Biochemist: The target is a bacterial carrier domain-containing protein: MTTEQAHSPRAISVDEALAWVAEMFEEPRENVQAATPRDEIPAWDSLGQLVLMAQLDERFGIRLTEAELPGLKSVQDILDVLQRHDRLTDGSLRTSA

The starting nanobody, numbered sequentially along its chain, is: QVQLVESGGGLVQAGGSLRLSCAASGFTDGIILTRWYRQAPGKEREWVAAITARGGRPYYADSVKGRFTISRDNAKNTVYLQMNSLKPEDTAVYYCNVVLLDEDDHQYKYWGQGTQVTVSA

All structures and binding effects here are computational predictions, with no experimental measurement behind them.

Biochemist: Take Leu33→Tyr, Arg35→Tyr and Val99→Pro together. In the binder, Leu33 of CDR1 rests on target Leu50 and Val51, Arg35 grazes Val51, and Val99 of CDR3 packs against it. Is this variant likely to gain or lose affinity?

Structural biologist: Likely to lose a great deal, and no reliable pose emerges. Two aromatic rings may crowd this hydrophobic patch, or proline may distort the backbone. We keep the starting design as the parent sequence.

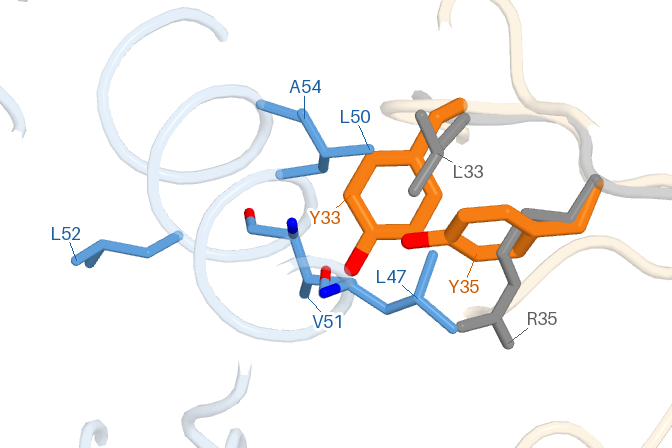
Leu33→Tyr and Arg35→Tyr laid onto the earlier pose near target Leu47, Leu50 and Val51, with old side chains gray, new ones orange and target residues blue. Each close-up shows one of several predicted models, with close polar atoms joined by dashes; the text goes by what most predictions agree on, which may be fewer bonds.

Biochemist: Tyr59 in the binder's CDR2 lies against target Leu50. Does Tyr59→Phe outperform the parent sequence?

Structural biologist: Yes, in the prediction, so it is carried forward. Phe59 contacts target Leu50 and Met53, while binder Trp47 reaches Leu50 and binder Arg57 reaches Met53. Shedding the hydroxyl probably suits these nonpolar neighbors.

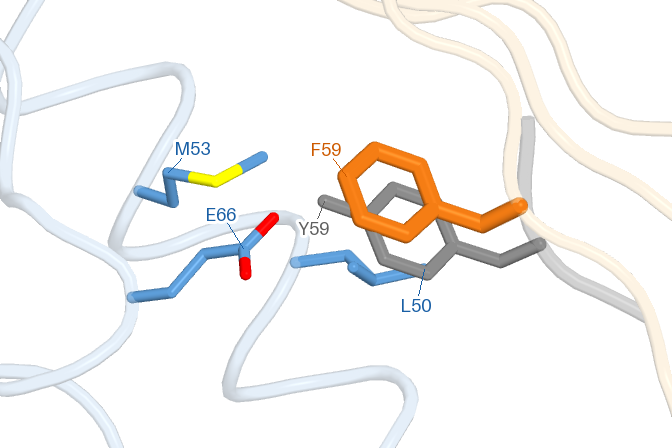
Tyr59→Phe with target Leu50, Met53 and Glu66.

Biochemist: Now Phe59→Leu replaces that ring on target Leu50 and Met53. True or false: it binds less tightly?

Structural biologist: False; predicted binding is tighter, and we keep it. Leu59 meets target Ser46, Leu47 and Leu50. Binder Arg35 gains Leu47 and binder Thr52 gains Leu50, though Trp47 loses Leu50. A smaller hydrophobe may let its neighbors settle against the helix.

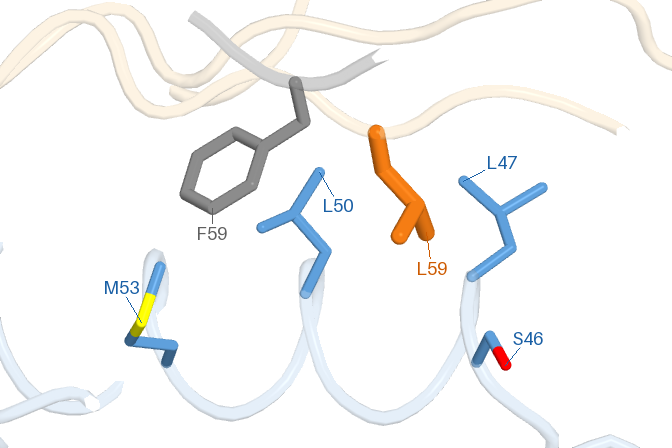
Phe59→Leu with target Ser46, Leu47, Leu50 and Met53.

Biochemist: Ile31 in CDR1 has no lasting contact with the target. Is Ile31→Tyr likely to gain or lose affinity?

Structural biologist: Likely to lose it. Tyrosine only brushes target Glu58, and binder Leu33 loses target Leu50. The ring may unsettle the loop while offering little in return.

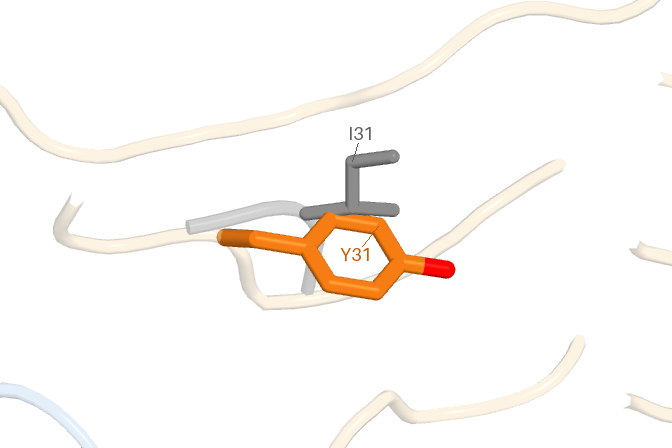
Ile31→Tyr, with no target residue close enough to draw.

Biochemist: Does Ile51→Phe outperform the parent sequence? This CDR2 isoleucine only skims target Leu50.

Structural biologist: No, it is predicted to underperform. Phe51 finds no stable contact, although binder Arg54 gains a salt bridge to target Glu58. The contacts don't explain the decline.

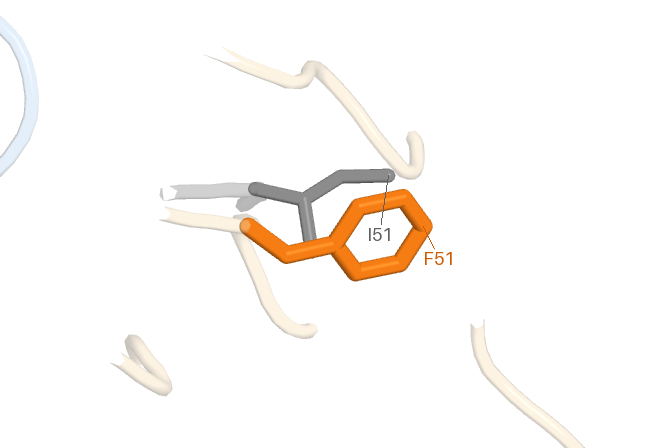
Ile51→Phe, with no target residue within drawing range.

Biochemist: Leu101 in CDR3 leans on target Gln55 and Glu58. True or false: Leu101→Gln binds less tightly?

Structural biologist: True, far less tightly by prediction, with no dependable pose. Those target residues are polar at their tips but have nonpolar stems, which leucine probably covers better than an amide can.

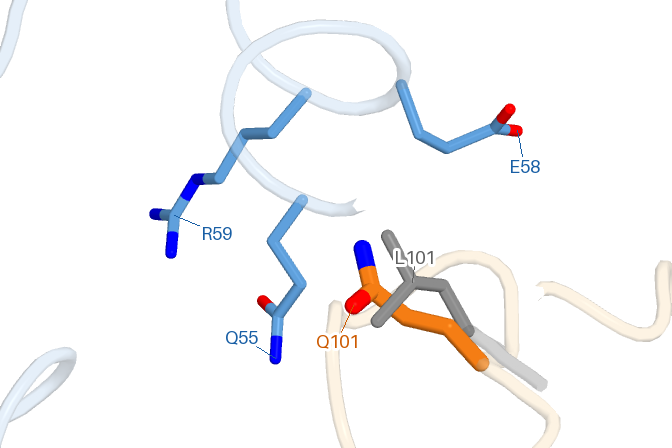
Leu101→Gln with target Gln55, Glu58 and Arg59.

Biochemist: Thr52 in CDR2 sits against target Leu50. Would you expect Thr52→Ile to gain or lose affinity?

Structural biologist: I expect a large loss. Yet Ile52 touches target Leu50, Met53 and Ala54, and binder Asp105 pairs with target Arg10, while binder His106 stops packing against target Glu23. The contacts offer no clear reason, but extra bulk might disturb how the binder seats.

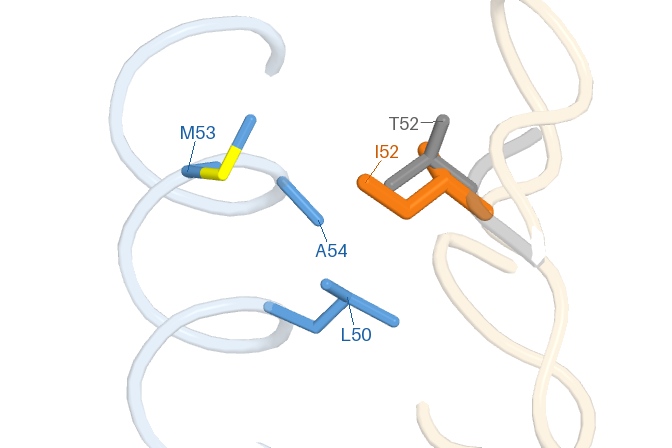
Thr52→Ile with target Leu50, Met53 and Ala54.

Biochemist: Consider Ile32→Leu in CDR1 with Ala50→Pro and Leu59→Ile in CDR2. Ile32 covers target Ala54, Gln55 and Glu58, Ala50 grazes target Leu47 and Leu50, and Leu59 meets both leucines and Ser46. Does this outperform the parent sequence?

Structural biologist: No, its predicted binding is far worse. Leu32 keeps the same partners, Pro50 presses on both leucines, and Ile59 loses Leu47. Binder Arg54 gains a bridge to target Glu58, but binder Thr52 and Arg57 lose target Leu50 and Met53, respectively. Proline could strain CDR2, though no edit can be singled out.

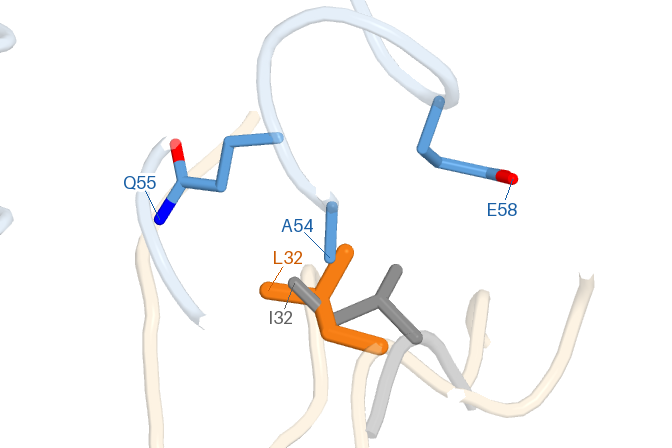
Ile32→Leu with target Ala54, Gln55 and Glu58.

Biochemist: Next come Leu33→Ser, Arg35→Ile and Leu101→Met. Leu33 contacts target Leu50, Arg35 target Leu47, and Leu101 target Gln55 and Glu58. True or false: the variant binds less tightly?

Structural biologist: True, as modelled. Ser33 merely brushes target Val51, Ile35 retains Leu47, and Met101 keeps Gln55 but trades Glu58 for Arg59. Lost hydrophobic cover at position 33 is one possible cause among the three edits.

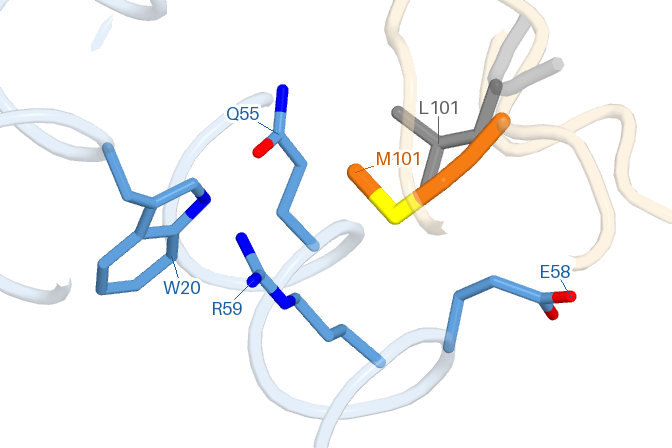
Leu101→Met with target Trp20, Gln55, Glu58 and Arg59.

Biochemist: How about Ile31→Tyr, Ile32→Val and Asp105→Gly? Ile31 lacks a stable contact, Ile32 covers target Ala54, Gln55 and Glu58, and Asp105 in CDR3 packs and forms a salt bridge with target Arg59. A likely gain or loss?

Structural biologist: A likely gain, and it becomes the parent sequence. Tyr31 skims target Glu58, Val32 keeps Ala54 and Gln55, and Gly105 lightly touches Trp20, Glu23 and Arg59. Binder Leu33 loses target Leu50, but binder Thr52 gains Ala54, and Glu58 gains a hydrogen bond from the binder's Gly30 backbone and a bridge from its Arg54. Smaller side chains may allow a closer fit. Ile31→Tyr alone was unfavorable, so the benefit probably comes from the other edits or the combination.

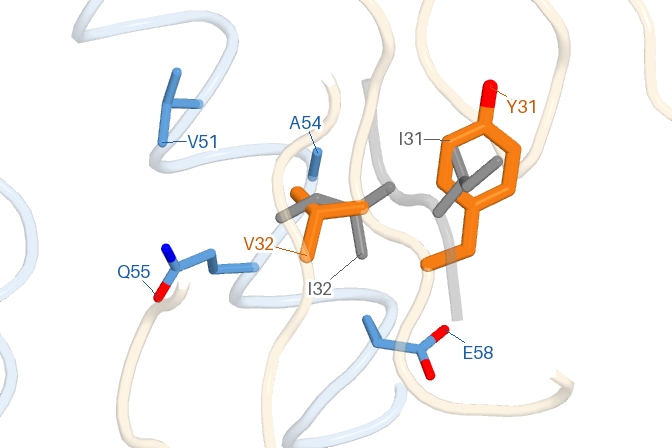
Ile32→Val and Ile31→Tyr with target Val51, Ala54, Gln55 and Glu58.

Biochemist: Does Gly30→Asp, at the CDR1 residue whose backbone bonds to target Glu58, outperform the parent sequence?

Structural biologist: No, it is predicted to fall far short. The hydrogen bond disappears and Asp30 puts a negative charge beside Glu58, so repulsion is a likely cause.

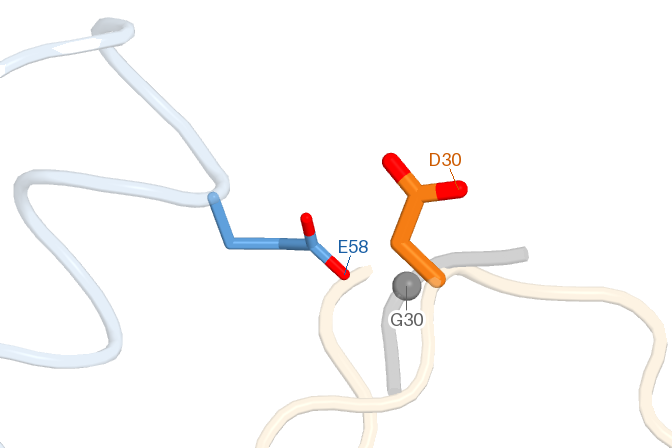
Gly30→Asp with target Glu58.

Biochemist: Take Tyr31→Arg, Leu101→Pro and Lys109→Ile. Tyr31 skims target Glu58, Leu101 rests on Gln55 and Glu58, and Lys109 in CDR3 pairs with target Glu26. True or false: this binds less tightly?

Structural biologist: True; computed binding is much weaker, and no convincing complex forms. Proline may bend CDR3 and isoleucine cannot make the salt bridge, but their effects can't be separated from the arginine's.

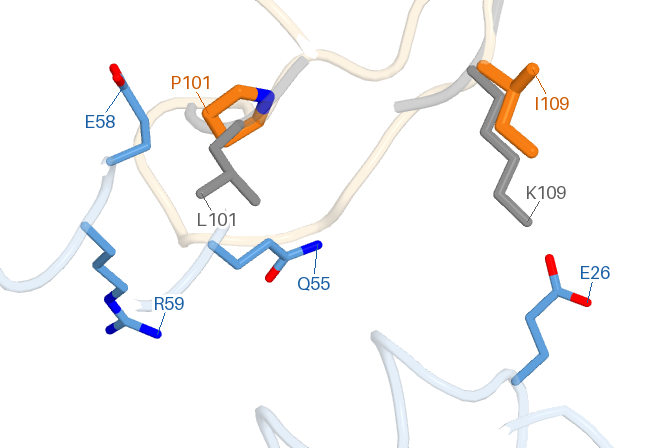
Leu101→Pro and Lys109→Ile laid onto the earlier pose near target Glu26, Gln55, Glu58 and Arg59.

Biochemist: His106 in CDR3 both packs against and hydrogen-bonds to target Glu23. Is His106→Ser likely to gain or lose affinity?

Structural biologist: Likely to lose it. Serine hardly reaches Glu23, and is probably too short to replace either the ring's surface or its hydrogen bond.

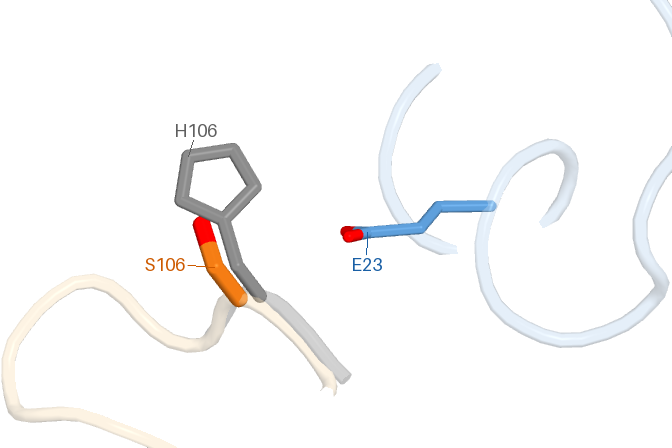
His106→Ser with target Glu23.

Biochemist: Does Arg35→Asn with Arg57→Tyr and Leu101→Asn outperform the parent sequence? Arg35 contacts target Leu47, and Leu101 target Gln55 and Glu58. Arg57 in CDR2 lies along target Leu50 and Met53 and bridges to Glu66.

Structural biologist: No, the prediction is far poorer, and the pose moves. Asn35 only grazes target Leu47 and Leu50, and Asn101 only Gln55. Tyr57 keeps Met53 and bonds to the target's Leu64 backbone, but the bridge is gone. Binder Leu33 and Trp47 gain Leu50, and Thr52 bonds to target Asp57 while leaving Leu50. Trp47 also loses Leu47, and Gly30 its bond to Glu58. Weakening several anchors together probably lets the binder slide.

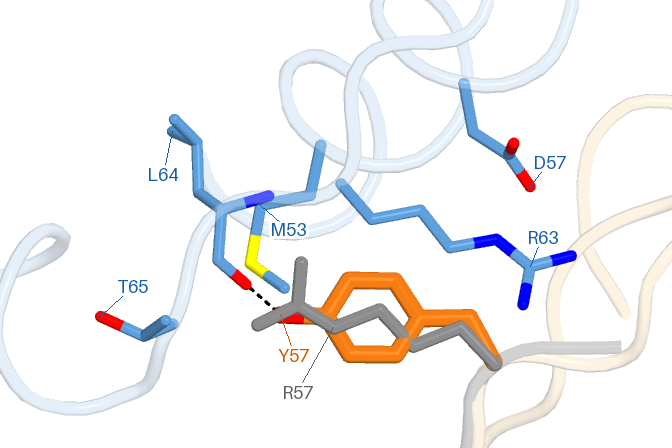
Arg57→Tyr, with the old binder laid onto the new pose, near target Met53, Asp57, Arg63 and Leu64.

Biochemist: Consider Leu33→Phe, Arg54→Lys and Gln107→Leu. Leu33 touches target Val51. Arg54 in CDR2 packs against target Asp57 and bridges to it and Glu58, close to the like-charged Arg63. Gln107 in CDR3 hydrogen-bonds to target Gln55 and, through backbone, to Glu23. True or false: this binds less tightly?

Structural biologist: True, by a wide predicted margin, and no trustworthy pose results. Phenylalanine may be too bulky, lysine may span two carboxylates less well, and leucine's side chain cannot hydrogen-bond. Any of these could contribute.

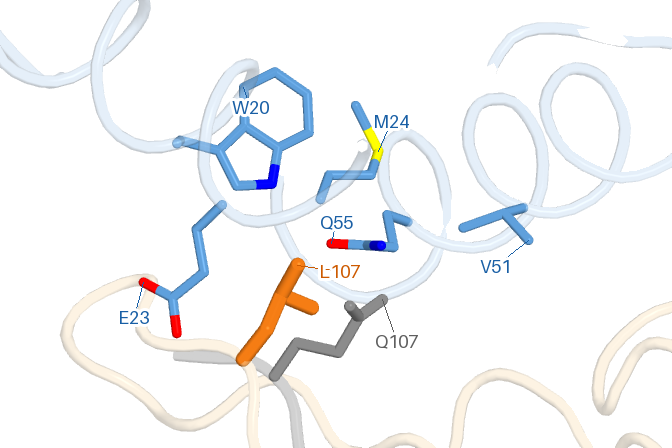
Gln107→Leu with target Trp20, Glu23, Met24, Val51 and Gln55.

Biochemist: Lys109 forms that salt bridge with target Glu26. Is Lys109→Ser likely to gain or lose affinity?

Structural biologist: Likely to lose it. Ser109 has no lasting contact, and binder Leu101 newly touching target Arg59 apparently doesn't make up for the missing charge pair.

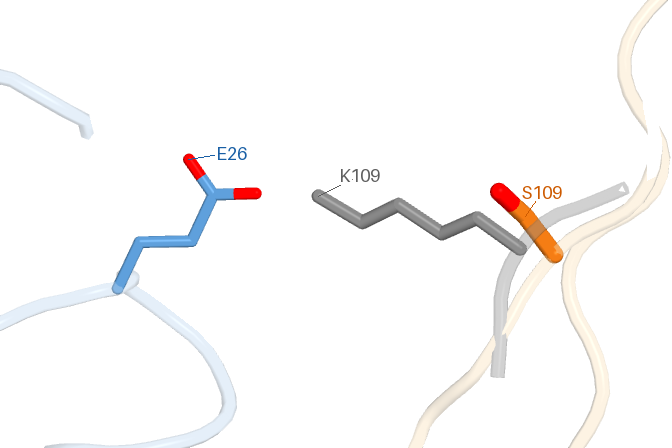
Lys109→Ser with target Glu26.

Biochemist: Which design comes out best overall?

Structural biologist: The one carrying Ile31→Tyr, Ile32→Val, Tyr59→Leu and Asp105→Gly. It is predicted to bind far better than the start, with a confidently modelled interface: QVQLVESGGGLVQAGGSLRLSCAASGFTDGYVLTRWYRQAPGKEREWVAAITARGGRPLYADSVKGRFTISRDNAKNTVYLQMNSLKPEDTAVYYCNVVLLDEDGHQYKYWGQGTQVTVSA

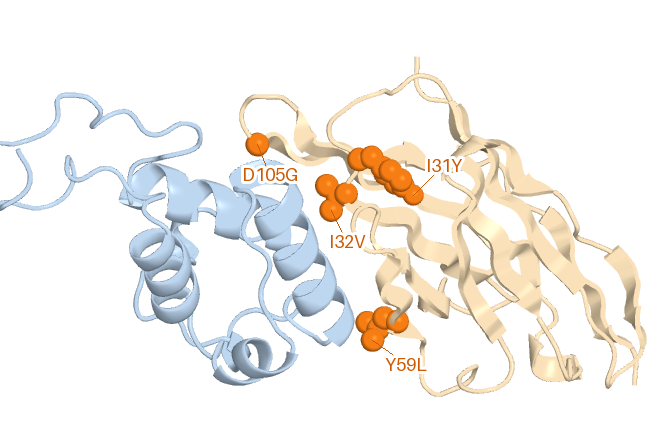
The whole final complex, with the target pale blue, the binder pale orange and side chains that differ from the start as orange spheres.

Biochemist: So what does this target want from a binder?

Structural biologist: The predictions favor closely fitted packing on the helix bearing target Leu47, Leu50, Val51 and Ala54. Binder Val32, Leu33, Arg35, Trp47, Thr52 and Leu59 supply it. Position 59 prefers leucine to either aromatic tried, 52 prefers threonine to isoleucine, and 101 prefers leucine to glutamine against target Gln55 and Glu58.

Around that patch, they favor positive charges and hydrogen bonds facing the target's acidic residues. Binder Arg54 pairs with Asp57 and Glu58, Arg57 with Glu66, and Lys109 with Glu26. Binder His106 and Gln107 engage Glu23, Gln107 also bonds to Gln55, and Gly30's backbone meets Glu58.

They argue against an acid at binder position 30, serine at 106 or 109, and an aromatic ring at 51, or at 31 on its own. Prolines at 50, 99 and 101 and aromatics at 33 also look risky, though they appear only alongside other edits. More contacts alone do not ensure better predicted binding.